The starting design is a nanobody of 114 residues, modelled against a BEACH domain-containing protein. Its CDR2 lies along a strand of the target, while CDR3 and part of the framework rest against a neighbouring helix.

Target sequence: MQTLTDNRLDFHQKLEFVWDETFLTGKTYFQPPSNIKLEYPCMVYEPSGIENRNADNEPYRRNFRYSVKVISKSPLHPVIDRLLNFKYCTYDRHYVADGLNHDVFTIYN

Starting nanobody: QVQLVETGGGLVQPGGSLRLSCTASGFTFKNKVETWYRQAPGKQRELVAVIPNNGDSTNYTDSVRGRFTISRDNTKNMVYLQMNSLKPEDTAVYYCNVVGNNSWGQGTQVTVSS

Co-folded model of the target and the binder:
């Protein structure tokens, strides 16, 4: 059974691969302190829960839930399309703050 | 197993309007349509619009913002793309999709020509 720390590090590497896969430069931040100046474009993520998934139809599994935010000057940054291809992903919302597009996802790992 | 049906395409003059419709069927954990894409001849498929599962805050590529509206009908399990003020550059095959799905429907052809 994977620990929360092991799962988060695995998930971080998957998000880093999204930048590599799209041949784009961006930053991945885990729960950055509010006083840090973010570099854009970026993905900011935080844990949002743990739940058992589909015990009746699939092997028992613990799934770690993350809230992932893509922040960029572009309204549909190419990373968004890549995140939409994650198997256990939902698109939650888009908003603009401080002239930057925010696209928010829930992703299980 | 997900099957996607796009309808509503056609030939229209510049400045015209079309309303595309999409349904998804088949067994899946996630069969709610959340996206519209388009593919023009000789170009790669591009993401055009995204609607959240609850429908509140949509996003669009810049070239269609203000002209296209993605919407959802909860009672019919359908997603729509209202396309207004159509331009020749909107000519493409339009596809809908469900998040996490790698298979595509036939699409619906939209042709904007005088």
């Amino acid at each position: 059974m994977q620990t929360l720390t092991d799962n988060r590090l695995d998930f971080h590497q998957k998000l880093e691969f999204v930048w590599d896969e799209t041949f784009l430069t961006g930053k991945t931040y885990f729960q950055p302190p509010s006083n840090i100046k973010l570099e854009y474009p970026c993905m900011v993520y935080e844990p949002s829960g743990i739940e058992n998934r589909n015990a009746d139809n699939e092997p028992y599994r613990r799934n770690f839930r993350y809230s992932v935010k893509v922040i960029s000057k572009s309204p549909l940054h190419p990373v968004i399309d890549r995140l939409l291809n994650f198997k256990y992903c939902t698109y939650d919302r888009h908003y603009v703050a401080d002239g930057l597009n925010h696209d928010v996802f829930t992703i299980y790992n | 197993q997900v099957q996607l049906v796009e309808t509503g395409g056609g030939l229209v003059q510049p400045g015209g309007s079309l309303r595309l419709s999409c349904t998804a069927s088949g067994f899946t954990f996630k069969n709610k349509v959340e996206t519209w894409y388009r593919q023009a001849p000789g170009k790669q498929r591009e993401l055009v619009a995204v609607i959240p599962n609850n429908g509140d805050s949509t996003n669009y590529t810049d070239s269609v913002r203000g002209r296209f509206t993605i919407s959802r009908d909860n009672t019919k399990n359908m997603v729509y793309l209202q396309m207004n003020s159509l331009k020749p550059e909107d000519t493409a095959v339009y596809y809908c999709n469900v998040v996490g799905n790698n298979s595509w429907g036939q699409g619906t052809q939209v042709t904007v020509s005088s």

Numbering runs sequentially along each chain, without an antibody scheme. Every structure and every effect on binding described here comes from computation, not experiment. Each candidate is made from the incumbent, the best design so far, and compared with it.

## Candidate 1: P52R and N53I

In the binder's CDR2, P52 rests against target Y91 and D92, and N53 grazes Y91. Following P52R and N53I, the complex is predicted to be much less stable. The variant has no reliable placement. Arginine might seem a natural partner for target D92, but it may be too long for this spot; the isoleucine could also be responsible.

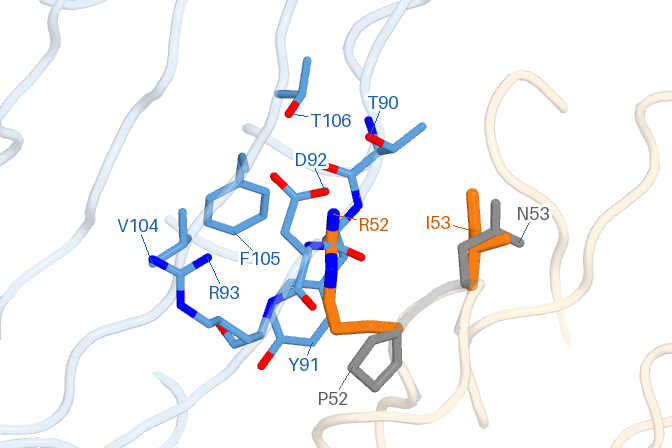
P52R and N53I laid onto the incumbent's pose near target Y91, D92 and R93, with old side chains gray, new ones orange and target residues blue. Each close-up shows one of several predicted models, with close polar atoms joined by dashes; some don't hold up in repeat predictions, and the text doesn't count them.

## Candidate 2: P52S

P52S alone replaces the proline ring beside target Y91 and D92 with a small polar side chain. The variant is predicted to bind far more weakly than the incumbent. Its position on the target is uncertain. Proline restricts the backbone, and this design may rely on that restraint.

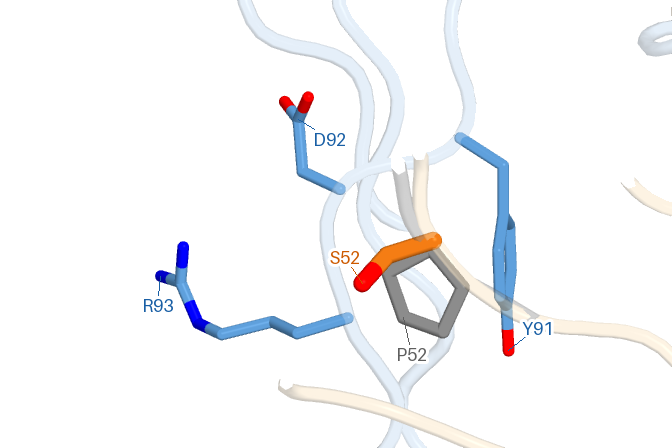
P52S laid onto the incumbent's pose beside target Y91, D92 and R93.

## Candidate 3: S57Y

Binder S57, also in CDR2, hydrogen-bonds to the backbone of target H94. Against the target, the S57Y variant is predicted to perform much worse than the incumbent. No dependable pose emerges. A bond from so short a residue implies a close approach, probably too close for an aromatic ring.

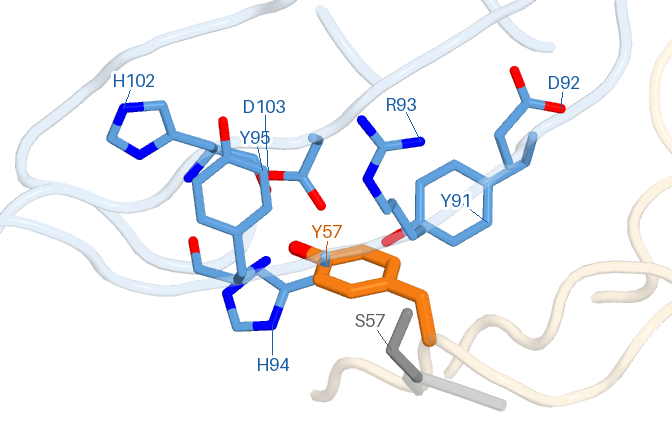
S57Y laid onto the incumbent's pose near target R93, H94 and Y95.

## Candidate 4: K30S

In CDR1, binder K30 makes a hydrogen bond to the backbone of target C89. The K30S variant, set against the incumbent, is a weaker binder in the prediction. It cannot be placed with confidence. Serine plausibly lacks the reach, as well as the charge, with which lysine engages the target.

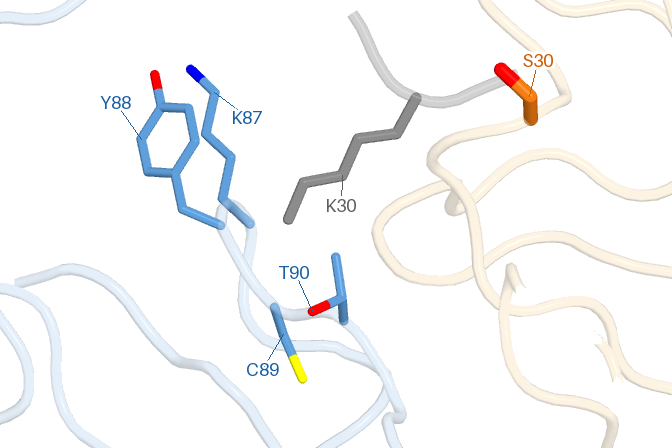
K30S laid onto the incumbent's pose near target Y88, C89 and T90.

## Candidate 5: T35A and S57L

T35A shortens a CDR1 residue that brushes target L84, and S57L replaces the serine bonded to the backbone of target H94. The pair brings a large loss of predicted affinity. The binding mode is unresolved. Leucine adds bulk and gives up the hydroxyl, which may be costly, although its effect cannot be separated from alanine's.

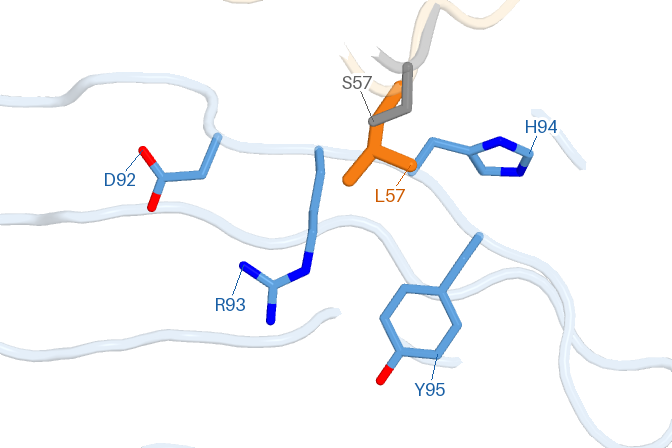
S57L laid onto the incumbent's pose near target D92, R93 and H94.

## Candidate 6: S57K

S57K puts a long, positively charged side chain where serine meets the backbone of target H94. The variant shows much poorer predicted binding. It finds no convincing pose. Aromatic, aliphatic and charged replacements have now fared alike, suggesting that their shared size matters more than their chemistry.

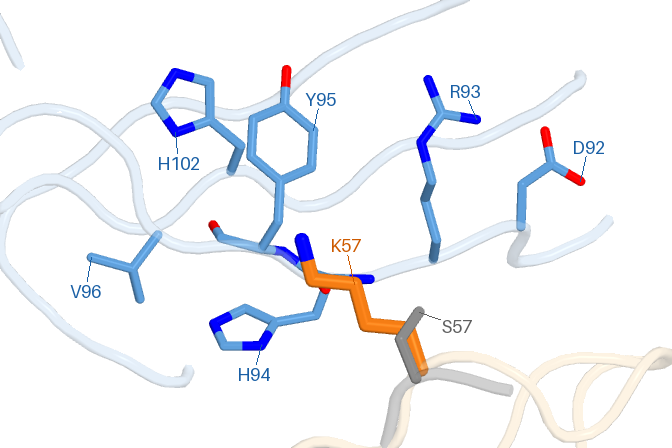
S57K laid onto the incumbent's pose near target R93, H94 and Y95.

## Candidate 7: N59T

Binder N59 in CDR2 hydrogen-bonds to target D103 and the backbone of P75, and lies against L76 and H94. Following N59T, the modelled complex is much less stable. Its geometry is uncertain. Threonine is polar too, but it is shorter and branches near the backbone, so it probably cannot reach the amide's partners.

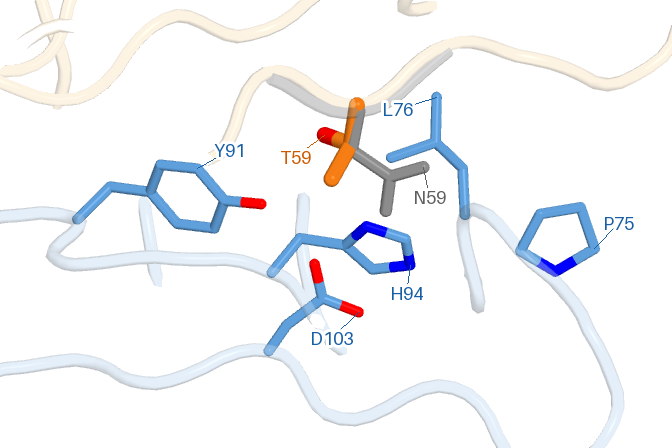
N59T laid onto the incumbent's pose among target P75, L76, H94 and D103.

## Candidate 8: F29I and V99F

Binder F29 in CDR1 has no steady target contact, while V99 in CDR3 nestles against target L84 and C89. With F29I and V99F, the variant is expected to bind far more weakly than the incumbent. No trustworthy pose is found. Phenylalanine may overfill the space valine occupies, though losing the ring at position 29 could also disturb CDR1.

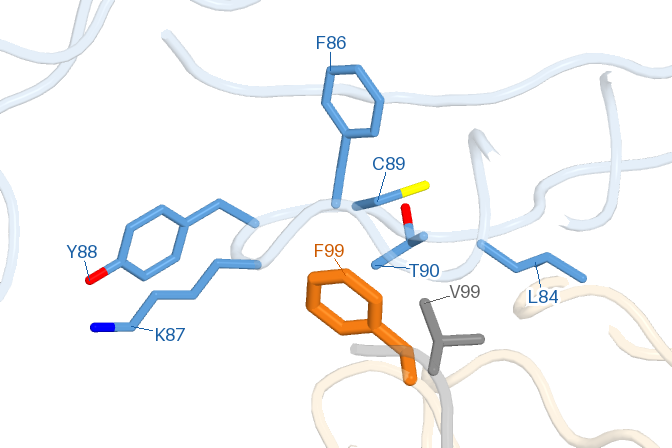
V99F laid onto the incumbent's pose near target L84, F86 and C89.

## Candidate 9: S57G and V99P

S57G removes the side chain at the hydrogen bond to target H94, and V99P replaces the valine against target L84 and C89. The variant is predicted to perform much better than the incumbent and takes its place, with both mutations carried forward.

Binder G57 bonds to target H94 backbone to backbone, and P99 keeps the contacts with L84 and C89. Elsewhere, binder N31 gains a hydrogen bond to the backbone of target K87. Glycine may ease the approach of the two main chains, while proline may stiffen CDR3 without adding bulk. Neither is tested alone, so the gain belongs to the pair.

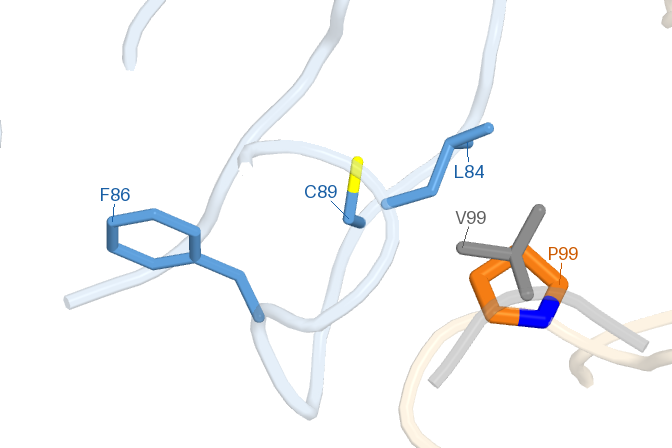
V99P beside target L84, F86 and C89.

## Candidate 10: T35W and G100R

Binder T35 only skims target L84, whereas G100 in CDR3 forms a main-chain hydrogen bond with it. Set against the incumbent, the variant with T35W and G100R is a far weaker predicted binder. It has no reliable placement. Both mutations add considerable volume around the same leucine, and either could force the surfaces apart.

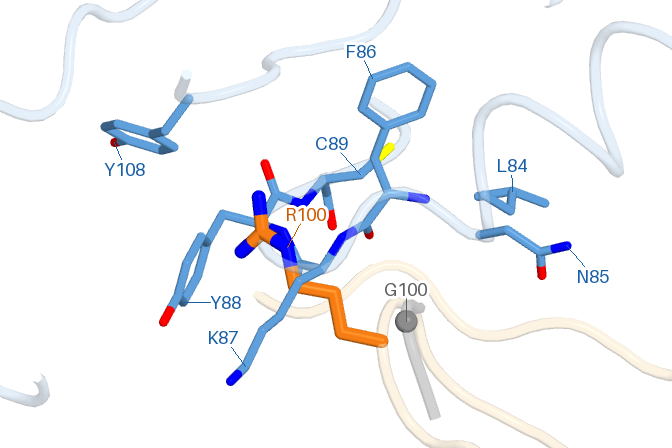
G100R laid onto the incumbent's pose near target L84, F86 and K87.

## Candidate 11: P99R

P99R replaces the proline that sits against target L84 and C89. The result is a large drop in predicted affinity. The pose is unresolved. Valine and proline are both compact and nonpolar, and a long charged side chain probably suits this hydrophobic patch poorly.

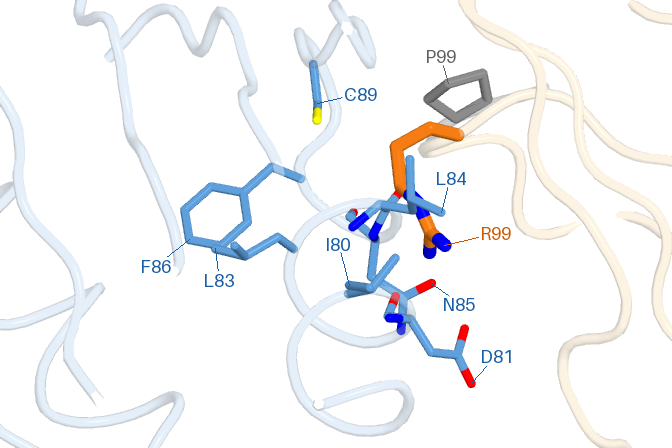
P99R laid onto the incumbent's pose near target D81, L84 and C89.

## Candidate 12: I51P and G100Y

Binder I51 in CDR2 lightly touches target Y91, and G100 bonds to the backbone of target L84. The variant with I51P and G100Y shows much poorer computed binding. No convincing pose emerges. Proline removes a backbone hydrogen-bond donor and could distort CDR2, while tyrosine could obstruct the close approach that glycine allows.

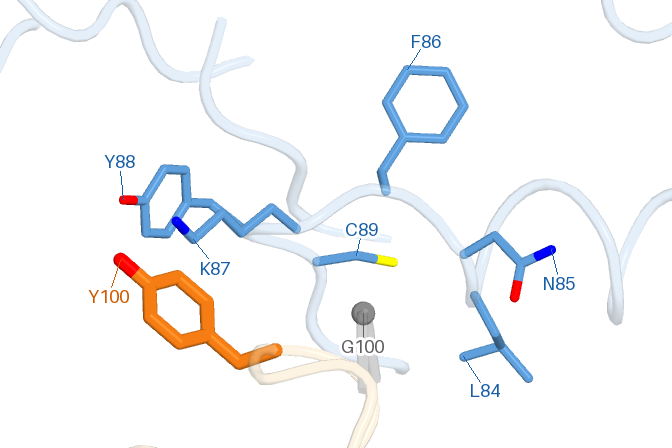
G100Y laid onto the incumbent's pose near target L84, F86 and K87.

## Candidate 13: E34A and G100H

Binder E34 in CDR1 lies against target T90 and hydrogen-bonds to the backbone of Y91; G100 bonds to the backbone of target L84. Following E34A and G100H, the complex is predicted to be much less stable.

A34 makes no steady contact. H100 bonds to the backbones of target F86 and K87 in place of L84, and leans on K87. Binder V33 gains contact with target Y91, but binder N31 loses its bond to K87 and binder L47 its contact with L84. The new interactions apparently do not repay those lost, and either mutation could be the cause.

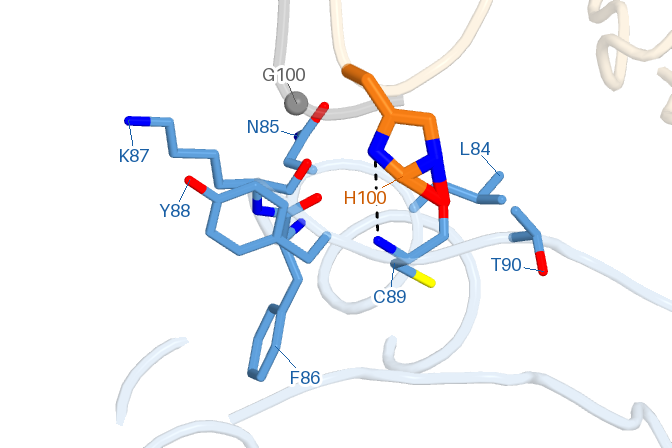
G100H beside target L84, F86 and K87.

## Candidate 14: P52W

P52W puts the largest side chain in place of the proline against target Y91 and D92. The variant is predicted to bind more weakly than the incumbent. The nanobody adopts a different pose, in which W52 merely grazes target E21 and R82. This suggests that the original arrangement has no room for tryptophan.

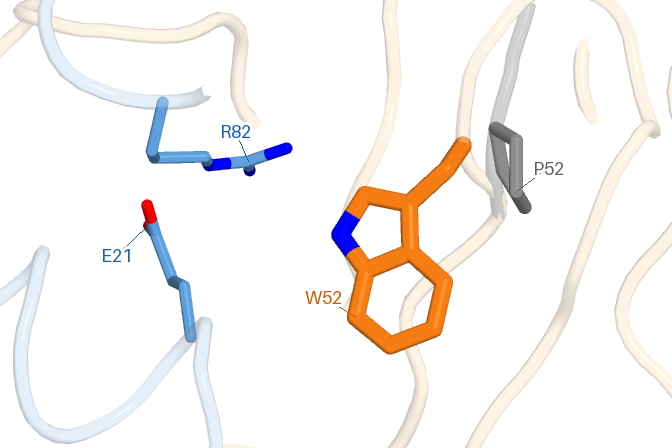
P52W near target E21 and R82, with the old binder laid onto the new pose.

## Candidate 15: K32L and G100I

Binder K32 in CDR1 has no lasting target contact, while G100 holds the backbone of target L84. With K32L and G100I, the variant is predicted to perform much worse than the incumbent. Its placement is uncertain. Every replacement of G100 has accompanied a large loss, which suggests that glycine matters, though each came with a second mutation.

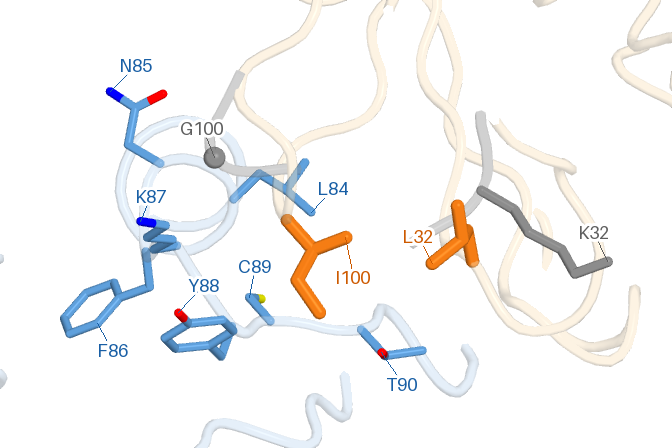
G100I and K32L laid onto the incumbent's pose near target L84, K87 and C89.

## Candidate 16: P52K

P52K introduces a positive charge where proline touches target Y91 and D92. Set against the incumbent, the variant is a far weaker predicted binder. It settles into no dependable pose. As may be true of arginine, any attraction to target D92 seems to be outweighed by the difficulty of fitting a long side chain.

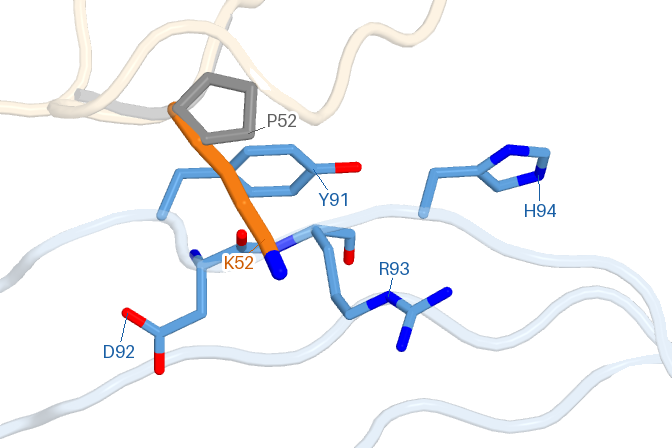
P52K laid onto the incumbent's pose near target Y91, D92 and R93.

## Candidate 17: T35I and D56G

Binder T35 brushes target L84, and binder D56 in CDR2 brushes target D92 and R93. T35I with D56G brings a large loss of predicted affinity. The binding mode is unresolved. Such marginal contacts do not explain the result; the mutations may instead alter the nanobody's own shape.

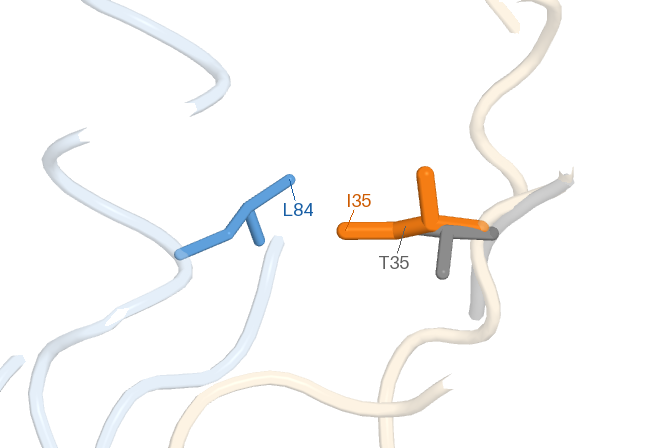
T35I laid onto the incumbent's pose beside target L84.

## Candidate 18: P52S

P52S again replaces the proline against target Y91 and D92, now in a design carrying G57 and P99. The variant shows better predicted binding and becomes the incumbent.

S52 keeps both contacts. Binder T35 now rests properly against target L84, while binder G57 loses its backbone bond to target H94. A small, less constrained residue may let the nanobody settle slightly differently. The same mutation caused a large predicted loss in the starting design, so its value appears to depend on S57G, V99P or both.

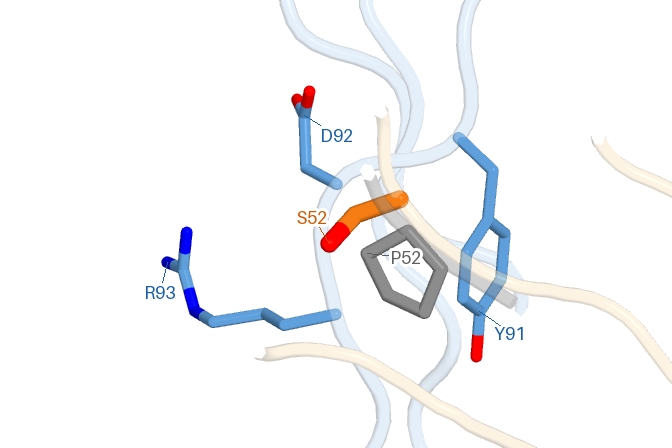
P52S beside target Y91, D92 and R93.

## Candidate 19: G57N and N59I

Binder G57 now only skims target Y91, D92 and R93, while N59 lies against target L76 and H94 and hydrogen-bonds to D103. Following G57N and N59I, the modelled complex is much less stable. No reliable pose is found. Asparagine may crowd position 57, and isoleucine cannot make the side-chain bond to target D103; either could account for the loss.

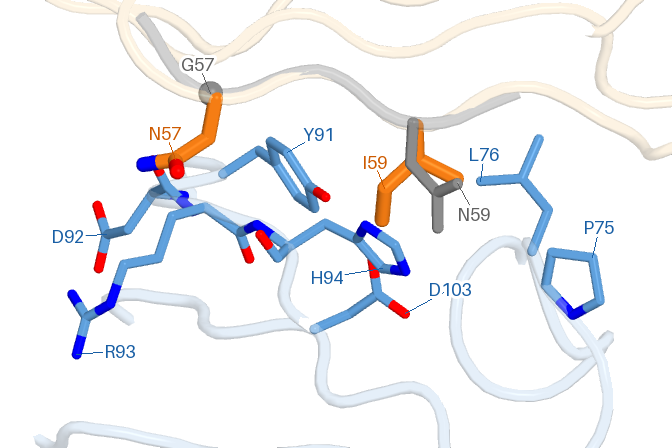
G57N and N59I laid onto the incumbent's pose near target L76, R93, H94 and D103.

## The resulting design

The best design is candidate 18, carrying P52S, S57G and V99P. It is predicted to bind far better than the start, with a confidently modelled interface.

Final nanobody: QVQLVETGGGLVQPGGSLRLSCTASGFTFKNKVETWYRQAPGKQRELVAVISNNGDGTNYTDSVRGRFTISRDNTKNMVYLQMNSLKPEDTAVYYCNVPGNNSWGQGTQVTVSS

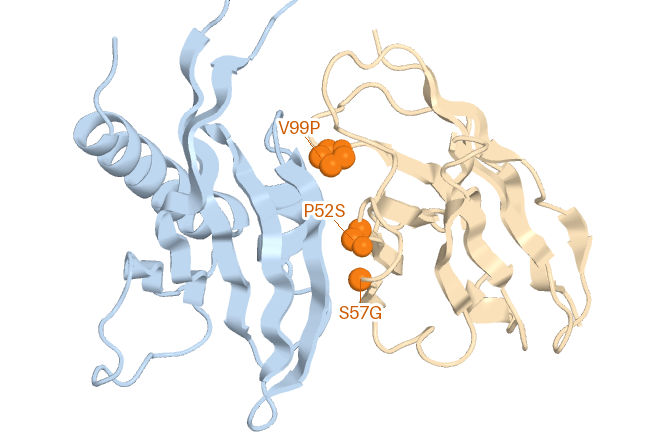
The whole final complex, with the target pale blue, the binder pale orange and the side chains that differ from the start as orange spheres.

## What this target wants

The predictions favor a close fit to the target's helix and exposed backbone. At the helix, binder Y37 hydrogen-bonds to target D81, while binder T35, L47 and P99 gather around target L84. Position 99 suits a compact nonpolar residue, and glycine at 100 bonds to the backbones of target L84 and F86.

Along the strand, binder E34 bonds to the backbone of target Y91, whose residue also contacts binder V50 and S52. Small residues are favored at 52 and 57, with serine at 52 preferred only once G57 and P99 are present. Position 59 favors asparagine, whose amide reaches target D103. In CDR1, a long positive side chain suits position 30, where lysine ends up in a salt bridge with target E51. Nearby, binder N31 bonds to the backbone of target K87, and binder F29 rests against target Y88 and Y108.

The predictions argue against long or bulky side chains at 52, 57 and 99, and against shortening K30 or replacing N59. Changes to E34, T35 and G100 also look unfavorable, though they were tried only in pairs. Above all, they favor keeping the existing polar anchors and using compact residues where the two chains come closest.